# An antibody Fv on the helical face of a YdhG-like protein

The starting design, an antibody Fv, sat across a mostly helical surface of a YdhG-like domain-containing protein from Cytophagales.

Target: MATNKTTETNQSVTDFINAVADETKRIDSFRIVELMQIQTGFEPKMWGASIVGFGSYHYKYDSGREGNAPLVGFSPRANALTLYLGTFERKDELLQKLGKHKIGKGCVYIKNLRDVDADVLKEMVTLSVKRSL

Starting design: VH: EVQLQESGPSLVKPSQTLSLTCSVTGDKSTYNAWSWIRKFPGNKLEYMGYINELDRVNYHPSLKSRISITRDTSKNQYYLQLNSVTTEDTATYYCASGLFRVWGAGTTVTVSS VL: DIVLTQSPATLSVTPGDSVSLSCRASQSVGLFLHWYQQKSHESPRLLIKYFSELESGIPSRFSGSGSGTDFTLSINSVETEDFGMYFCQQSGQMPFTFGGGTKLEIK

Modelled complex:
Amino acid sequence: MATNKTTETNQSVTDFINAVADETKRIDSFRIVELMQIQTGFEPKMWGASIVGFGSYHYKYDSGREGNAPLVGFSPRANALTLYLGTFERKDELLQKLGKHKIGKGCVYIKNLRDVDADVLKEMVTLSVKRSL
Amino acid sequence: EVQLQESGPSLVKPSQTLSLTCSVTGDKSTYNAWSWIRKFPGNKLEYMGYINELDRVNYHPSLKSRISITRDTSKNQYYLQLNSVTTEDTATYYCASGLFRVWGAGTTVTVSS
Amino acid sequence: DIVLTQSPATLSVTPGDSVSLSCRASQSVGLFLHWYQQKSHESPRLLIKYFSELESGIPSRFSGSGSGTDFTLSINSVETEDFGMYFCQQSGQMPFTFGGGTKLEIK
Repeated sequence: MATNKTTETNQSVTDFINAVADETKRIDSFRIVELMQIQTGFEPKMWGASIVGFGSYHYKYDSGREGNAPLVGFSPRANALTLYLGTFERKDELLQKLGKHKIGKGCVYIKNLRDVDADVLKEMVTLSVKRSL
Repeated sequence: EVQLQESGPSLVKPSQTLSLTCSVTGDKSTYNAWSWIRKFPGNKLEYMGYINELDRVNYHPSLKSRISITRDTSKNQYYLQLNSVTTEDTATYYCASGLFRVWGAGTTVTVSS
Repeated sequence: DIVLTQSPATLSVTPGDSVSLSCRASQSVGLFLHWYQQKSHESPRLLIKYFSELESGIPSRFSGSGSGTDFTLSINSVETEDFGMYFCQQSGQMPFTFGGGTKLEIK
């Protein structure tokens, strides 16, 4: 199965988000950029074609496959805003408080930012990065 | 529900370091970053910088060589240091939440001989 | 840095007048334009966030509009407690910047 490319690029985050056709998703994407930048202290960067990421860490799997990935990030997708949050001790507790969401493989899907508690999301972002540092 | 209070000297001599404290009381759980802003004579506001829960900072580029923002989580206090001040640093200094939703009362600092 | 230019610098009105205050950004800030009021001897108070969202507890006579680079704060039927300074602020690009302010004063 092909996986999304996660390499950091020099593509403009602002240009990418401005190209999102759905107004609500575009507005929410800019708000997520603001939230993640403040909570992490990292500037937003494009990773691959469609992921806005914050920070970077190196990984190496048991298979020997290695690379870099953002500490946290998100992607505006056709059906959802996909949040890439790390693993941390209180994640299940905070997901119960987050509001409307769905769980995917290594990600959290939300329809729009209005459906979630911003303070819970902020805490999840901070804890995701804190564990990685 | 959260309250911020600035404290520190009202008078600092040129070339010295300005040191201010922001004390935060109440339920700060909704706020994960804290900022310093100053208002010059003539009503010009300038964002100075912030610190977050990860101790990462962002500084206004014009201040980057002189500014330091730190915190003491056990005291719920946030600190501003501004080195090598001049009379142009005379201003009212505010601490605020990271997105400026809640502001402290402000403290006026005069830089003069 | 994104420069925010507010106009007019001073606006003299009678209570009951409706007014508009302008904020122009040197480049697009998207939706990240916010409005603050600062009365004499008080700290700034957030009025409008994300160019048009009224902050909780702010009277409905305040409203915001605009897009990209041109933004307006409107006060429908100014009341005596509305006199003071009004600042716009952008969070679309670091560093955050404020406009120079508009003084709303009684005529």

Numbering runs sequentially along each chain. Binder residues are marked VH or VL, and unmarked residues belong to the target.

VL lay along the helical stretch from Ile27 to Ile38, with VL Glu53 forming a salt bridge to Arg31 and VL Tyr50 and VL Ser91 hydrogen-bonding to Glu34. VH covered Ile38, Gln39, the loop at Gly41 and Phe42, and a second helix bearing Thr126, Val129 and Lys130. Every structure and effect described here was computed, and none was confirmed by experiment.

## VH CDR3 and the two Tyr50 residues

Step 1 combined VH Leu99Tyr with VL Leu31Ile. The VH leucine had rested against Glu34 and Ile38, the VL leucine against Ile27. The pair was predicted to improve binding and became the running best. Both replacements kept those contacts, while VH Tyr99 also reached Lys122 and VL Ile31 reached Arg31. The larger ring plausibly bridged the two helices, though neither change was tested alone.

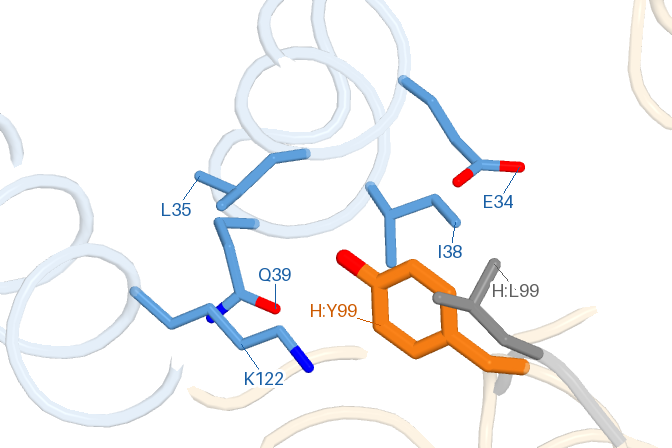
VH Leu99Tyr near Glu34, Ile38 and Lys122, with the old side chain gray, the new one orange and target residues blue. Here and below, any dashes link polar atoms that lie close in one sampled model; only those that persist from model to model count as bonds in the text.

Step 2 made VH Tyr50Met and VL Tyr50Trp. The VH tyrosine had hydrogen-bonded to the Gln37 backbone, and the VL tyrosine had lain against Arg31 and Glu34, hydrogen-bonding to the latter. The result was a predicted loss. The methionine traded the backbone bond for contact with Ile38, and the tryptophan kept its bond to Glu34 but no longer packed against it. Three neighbouring contacts also disappeared, suggesting a disturbed fit.

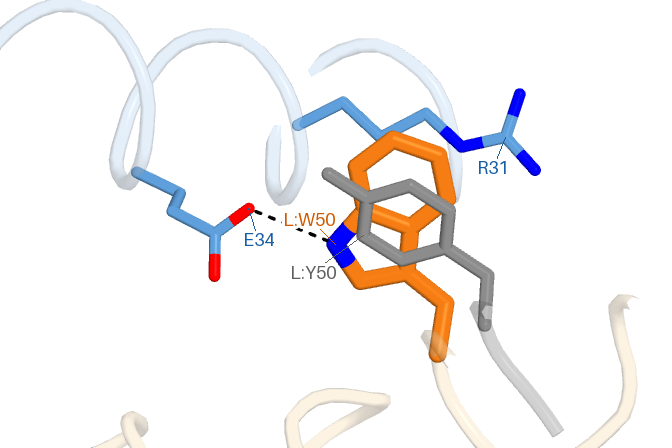
VL Tyr50Trp beside Arg31 and Glu34.

Step 3, VH Tyr99Asp, replaced the ring touching Glu34, Ile38 and Lys122. This was predicted to impair binding. Aspartate made no lasting contact, probably because it was too short and its charge suited neither Glu34 nor the hydrophobic Ile38.

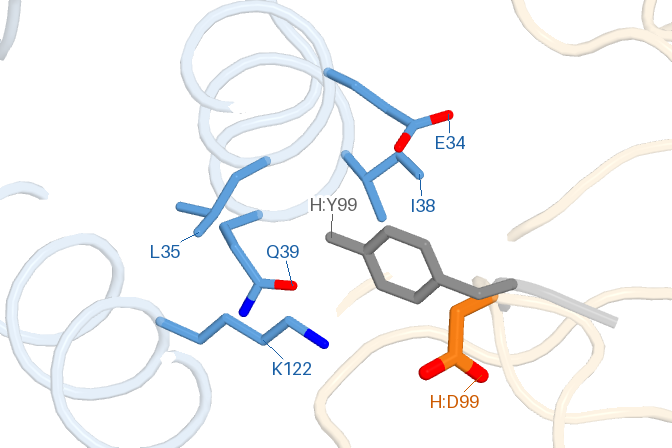
VH Tyr99Asp with Glu34, Ile38 and Lys122.

Step 4 changed the partner of the Gln37 backbone on its own, through VH Tyr50Leu. By the model, this design was less likely to bind. Leucine held no stable contact, and VH Arg56 lost a bond to the Gly41 backbone. Tyrosine's reach and hydroxyl may both have mattered.

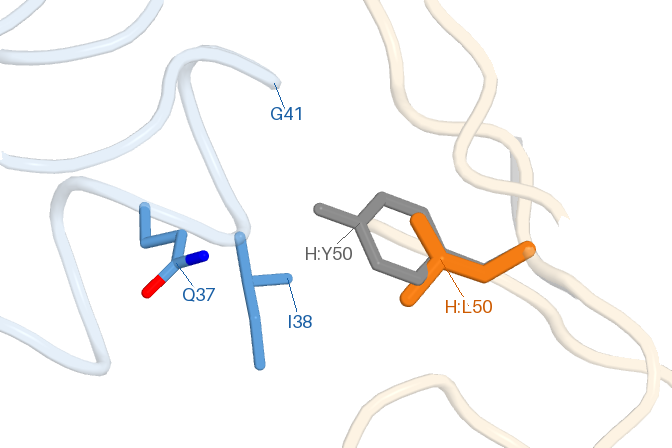
VH Tyr50Leu near Gln37, Ile38 and Gly41.

Step 5 joined VH Tyr50Phe, VH Glu53Ile and VL Phe32Trp. The old residues had, respectively, bonded to the Gln37 backbone, grazed Thr126 and Lys130, and leaned on Phe30 and Glu34. A large predicted loss followed. VH Phe50 touched Gly41, VH Ile53 met Thr126, and VL Trp32 bonded to the Phe30 backbone and packed against Phe30 and Val33. These gains apparently did not offset the lost Gln37 and Glu34 contacts, but the cost could not be assigned to one change.

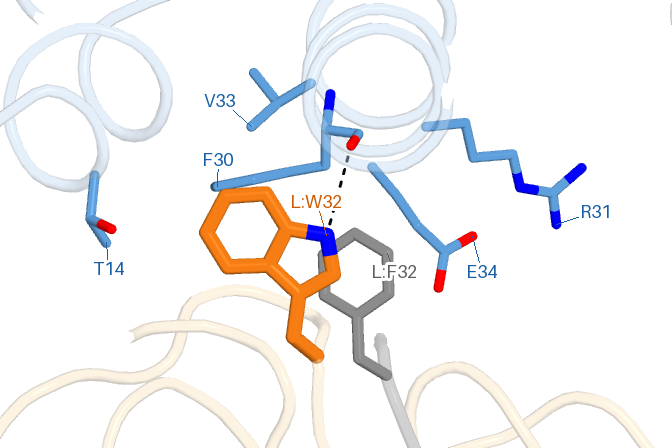
VL Phe32Trp among Phe30, Val33 and Glu34.

## VH CDR2 and the VL loops near Phe30 and Ile38

Step 6 paired VH Leu54Tyr with VL Phe32Tyr. The leucine had nestled among Thr40, Thr126, Val129 and Lys130, and the phenylalanine against Phe30 and Glu34. Together they were predicted to be severely damaging. The complex could not be placed reliably, so there were no contacts to interpret. One possibility was that tyrosine overfilled the leucine's niche.

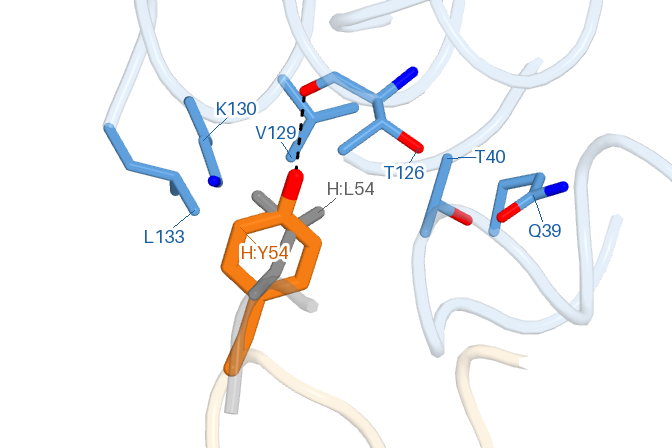
VH Leu54Tyr with Thr40, Thr126, Val129 and Lys130.

Step 7, VL Phe96Val, shrank a side chain that by then only brushed Ile38. The change was predicted to be tolerated, and the running best stood. Valine made no persistent contact, suggesting that the ring had contributed little.

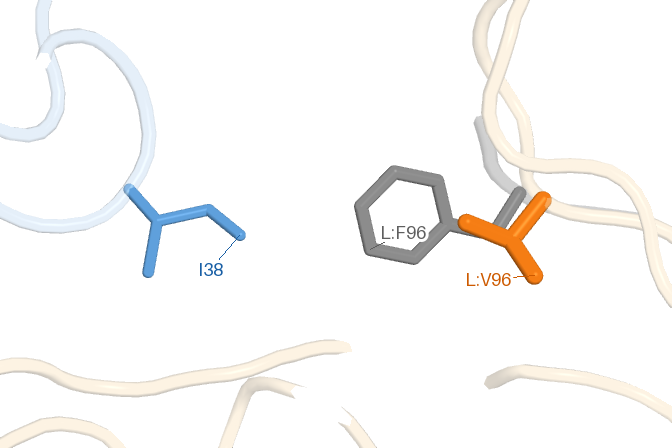
VL Phe96Val near Ile38.

Step 8 combined VH Thr30Tyr, VH Tyr50Phe and VL Tyr50Trp. The threonine had touched Asp119, the VH tyrosine the Gln37 backbone, and the VL tyrosine Arg31 and Glu34. The model made this design far less likely to bind. VH Tyr30 still met Asp119, but VH Phe50 only skimmed Gln37 and Ile38, and VL Trp50 again bonded to Glu34 without packing against it. Weaker contacts at both former tyrosines offered a likely explanation.

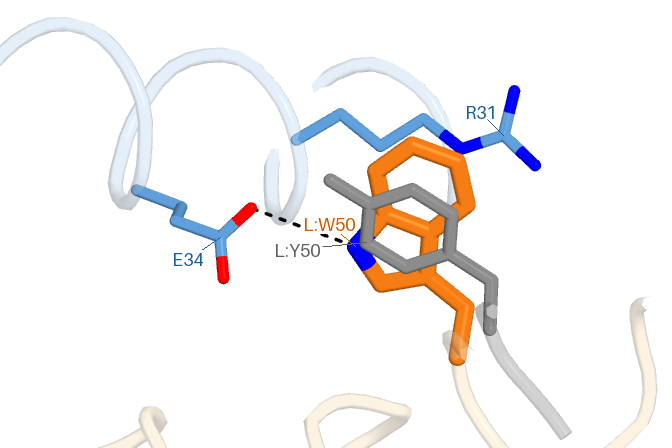
VL Tyr50Trp next to Arg31 and Glu34.

Step 9 made VL Gly30Pro, at a CDR1 position with no regular target contact. It brought a predicted gain and was carried forward. Proline settled against Phe30, although VL Ile31 let go of Arg31. Proline rings pack well on aromatic faces, and replacing glycine may also have stiffened the loop.

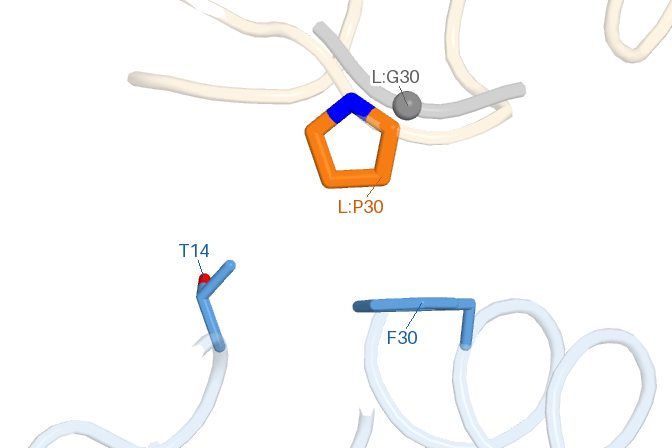
VL Gly30Pro with Thr14 and Phe30.

Step 10, VH Asn52Thr, replaced an amide that hydrogen-bonded to the backbone of Ile38 and Gln39. This single change was predicted to impair binding sharply. Threonine only grazed Ile38 through Gly41, and VH Leu54 lost Thr126, while VL Ile31 and VL Phe96 gained contacts. Backbone groups near a helix end need precisely placed partners, which the shorter, branched threonine probably could not supply.

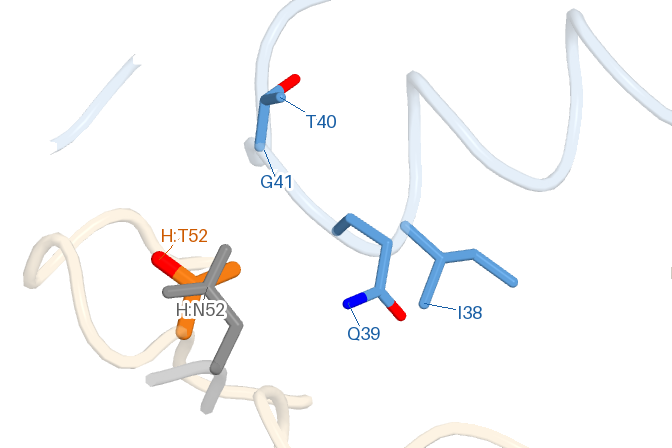
VH Asn52Thr beside Ile38, Gln39, Thr40 and Gly41.

## The polar contacts and the rim of the interface

Step 11 made VH Arg56Val and VL Tyr50Arg. The arginine had bonded to the Thr40 and Gly41 backbone and lain over Gly41 and Phe42, while the tyrosine had engaged Arg31 and Glu34. The predicted loss was large. Valine scarcely reached the target, and VL Arg50 formed a salt bridge with Glu34 but sat against the like-charged Arg31. Lost backbone bonds, repulsion or both could have been responsible.

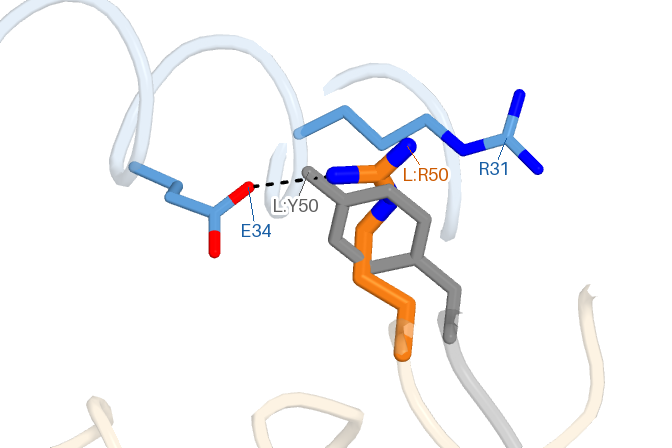
VL Tyr50Arg with Arg31 and Glu34.

Step 12 combined VH Tyr50Arg, VH Tyr99Ile and VL Pro30Leu. In the running best, VH Tyr50 had only faint contact with Gln37, Ile38 and Gly41, and VL Pro30 rested on Phe30. VH Tyr99 touched Glu34, Leu35, Ile38 and Lys122 and hydrogen-bonded to Gln39. The trio was predicted to be highly damaging. No trustworthy arrangement emerged, leaving the cause open, though isoleucine could not have reproduced the Gln39 bond.

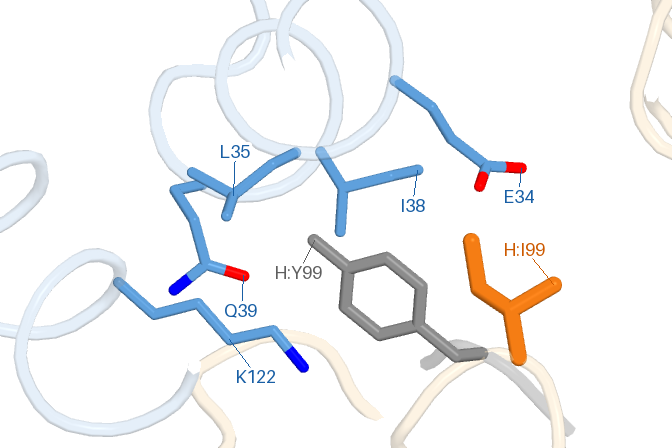
VH Tyr99Ile among Glu34, Leu35, Ile38, Gln39 and Lys122.

Step 13 brought together VH Asn32Asp, VL Phe32Tyr and VL Gly92Tyr. The asparagine had bonded to and packed against Gln39, the phenylalanine had touched Phe30 and Glu34, and the glycine had made no lasting contact. The set was predicted to be advantageous and became the running best. VL Tyr32 kept both contacts and added a bond to the Phe30 backbone, VL Tyr92 bonded to Thr14, and VH Asp32 only brushed Gln39 and Lys122. Elsewhere, VH Tyr31 met Lys122, VH Tyr50 met Ile38 and VL Phe51 met Ile27. The new hydroxyls may have helped, though no change was isolated. The presence of VL Tyr32 here also pointed to VH Leu54Tyr as the likelier problem in step 6.

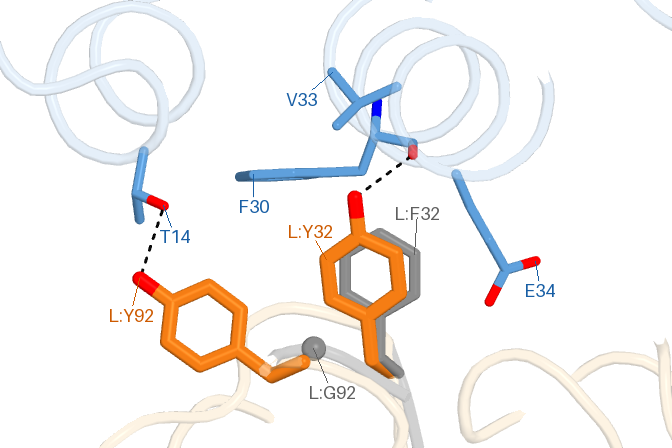
VL Phe32Tyr and VL Gly92Tyr with Thr14, Phe30 and Glu34.

Step 14 made VH Gly98Ala, VL Gln93Arg and VL Met94Arg. The glycine had grazed Ile38, and neither VL residue held a consistent contact at that stage. Predicted binding was essentially unchanged, so the changes were not kept. VH Ala98 still only grazed Ile38, VL Arg93 stayed free, and VL Arg94 reached Gln37. That gain may have been offset as VL Lys49 neared the like-charged Arg31 and VL Phe51 left Ile27.

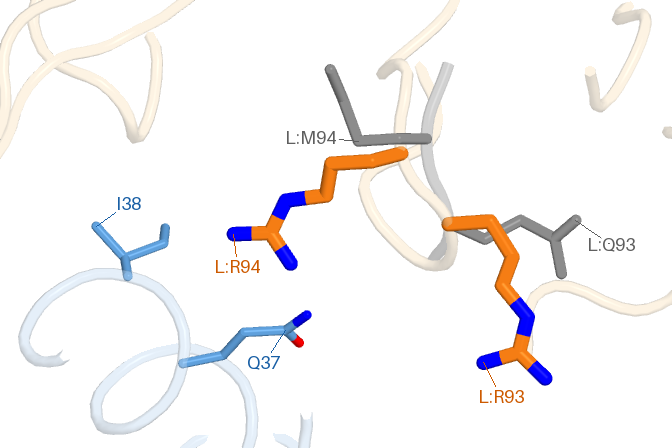
VL Met94Arg and VL Gln93Arg near Gln37 and Ile38.

## The whole interface

The overall best came from step 13. It carried VH Asn32Asp and VH Leu99Tyr, plus VL Gly30Pro, VL Leu31Ile, VL Phe32Tyr and VL Gly92Tyr. It was far more likely to bind than the start, by the model, and its interface was predicted with confidence.

Final design: VH: EVQLQESGPSLVKPSQTLSLTCSVTGDKSTYDAWSWIRKFPGNKLEYMGYINELDRVNYHPSLKSRISITRDTSKNQYYLQLNSVTTEDTATYYCASGYFRVWGAGTTVTVSS VL: DIVLTQSPATLSVTPGDSVSLSCRASQSVPIYLHWYQQKSHESPRLLIKYFSELESGIPSRFSGSGSGTDFTLSINSVETEDFGMYFCQQSYQMPFTFGGGTKLEIK

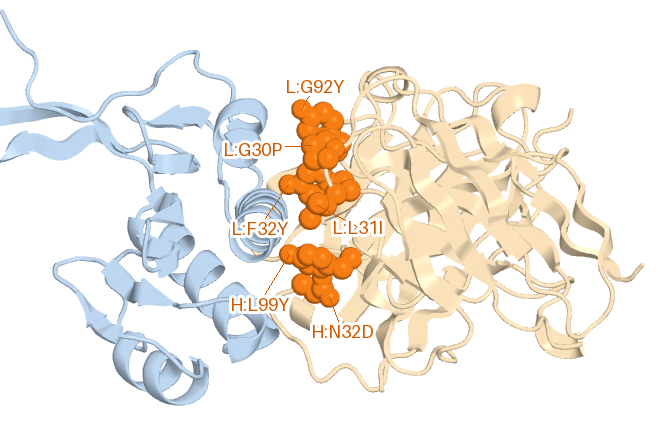
The final complex, with the target pale blue, the binder pale orange and the side chains that differ from the start as orange spheres.

On VH, the predictions favored a long aromatic at position 99 spanning Glu34, Ile38 and Lys122, tyrosine at 50, and asparagine at 52 bonding to the target backbone. The favored designs also kept a compact hydrophobic residue at VH 54 and a far-reaching arginine at VH 56. On VL, they had proline at 30, isoleucine at 31 and tyrosine at 32 around Phe30, and tyrosine at 92 reaching Thr14. VL Tyr50, VL Glu53 and VL Ser91 served the charged pair of Arg31 and Glu34.

The predictions disfavored a short acid at VH 99, leucine at VH 50 and threonine at VH 52. On evidence from combined changes only, they also argued against extra bulk at VH 54, a short side chain at VH 56, and tryptophan or a positive charge at VL 50, beside Arg31.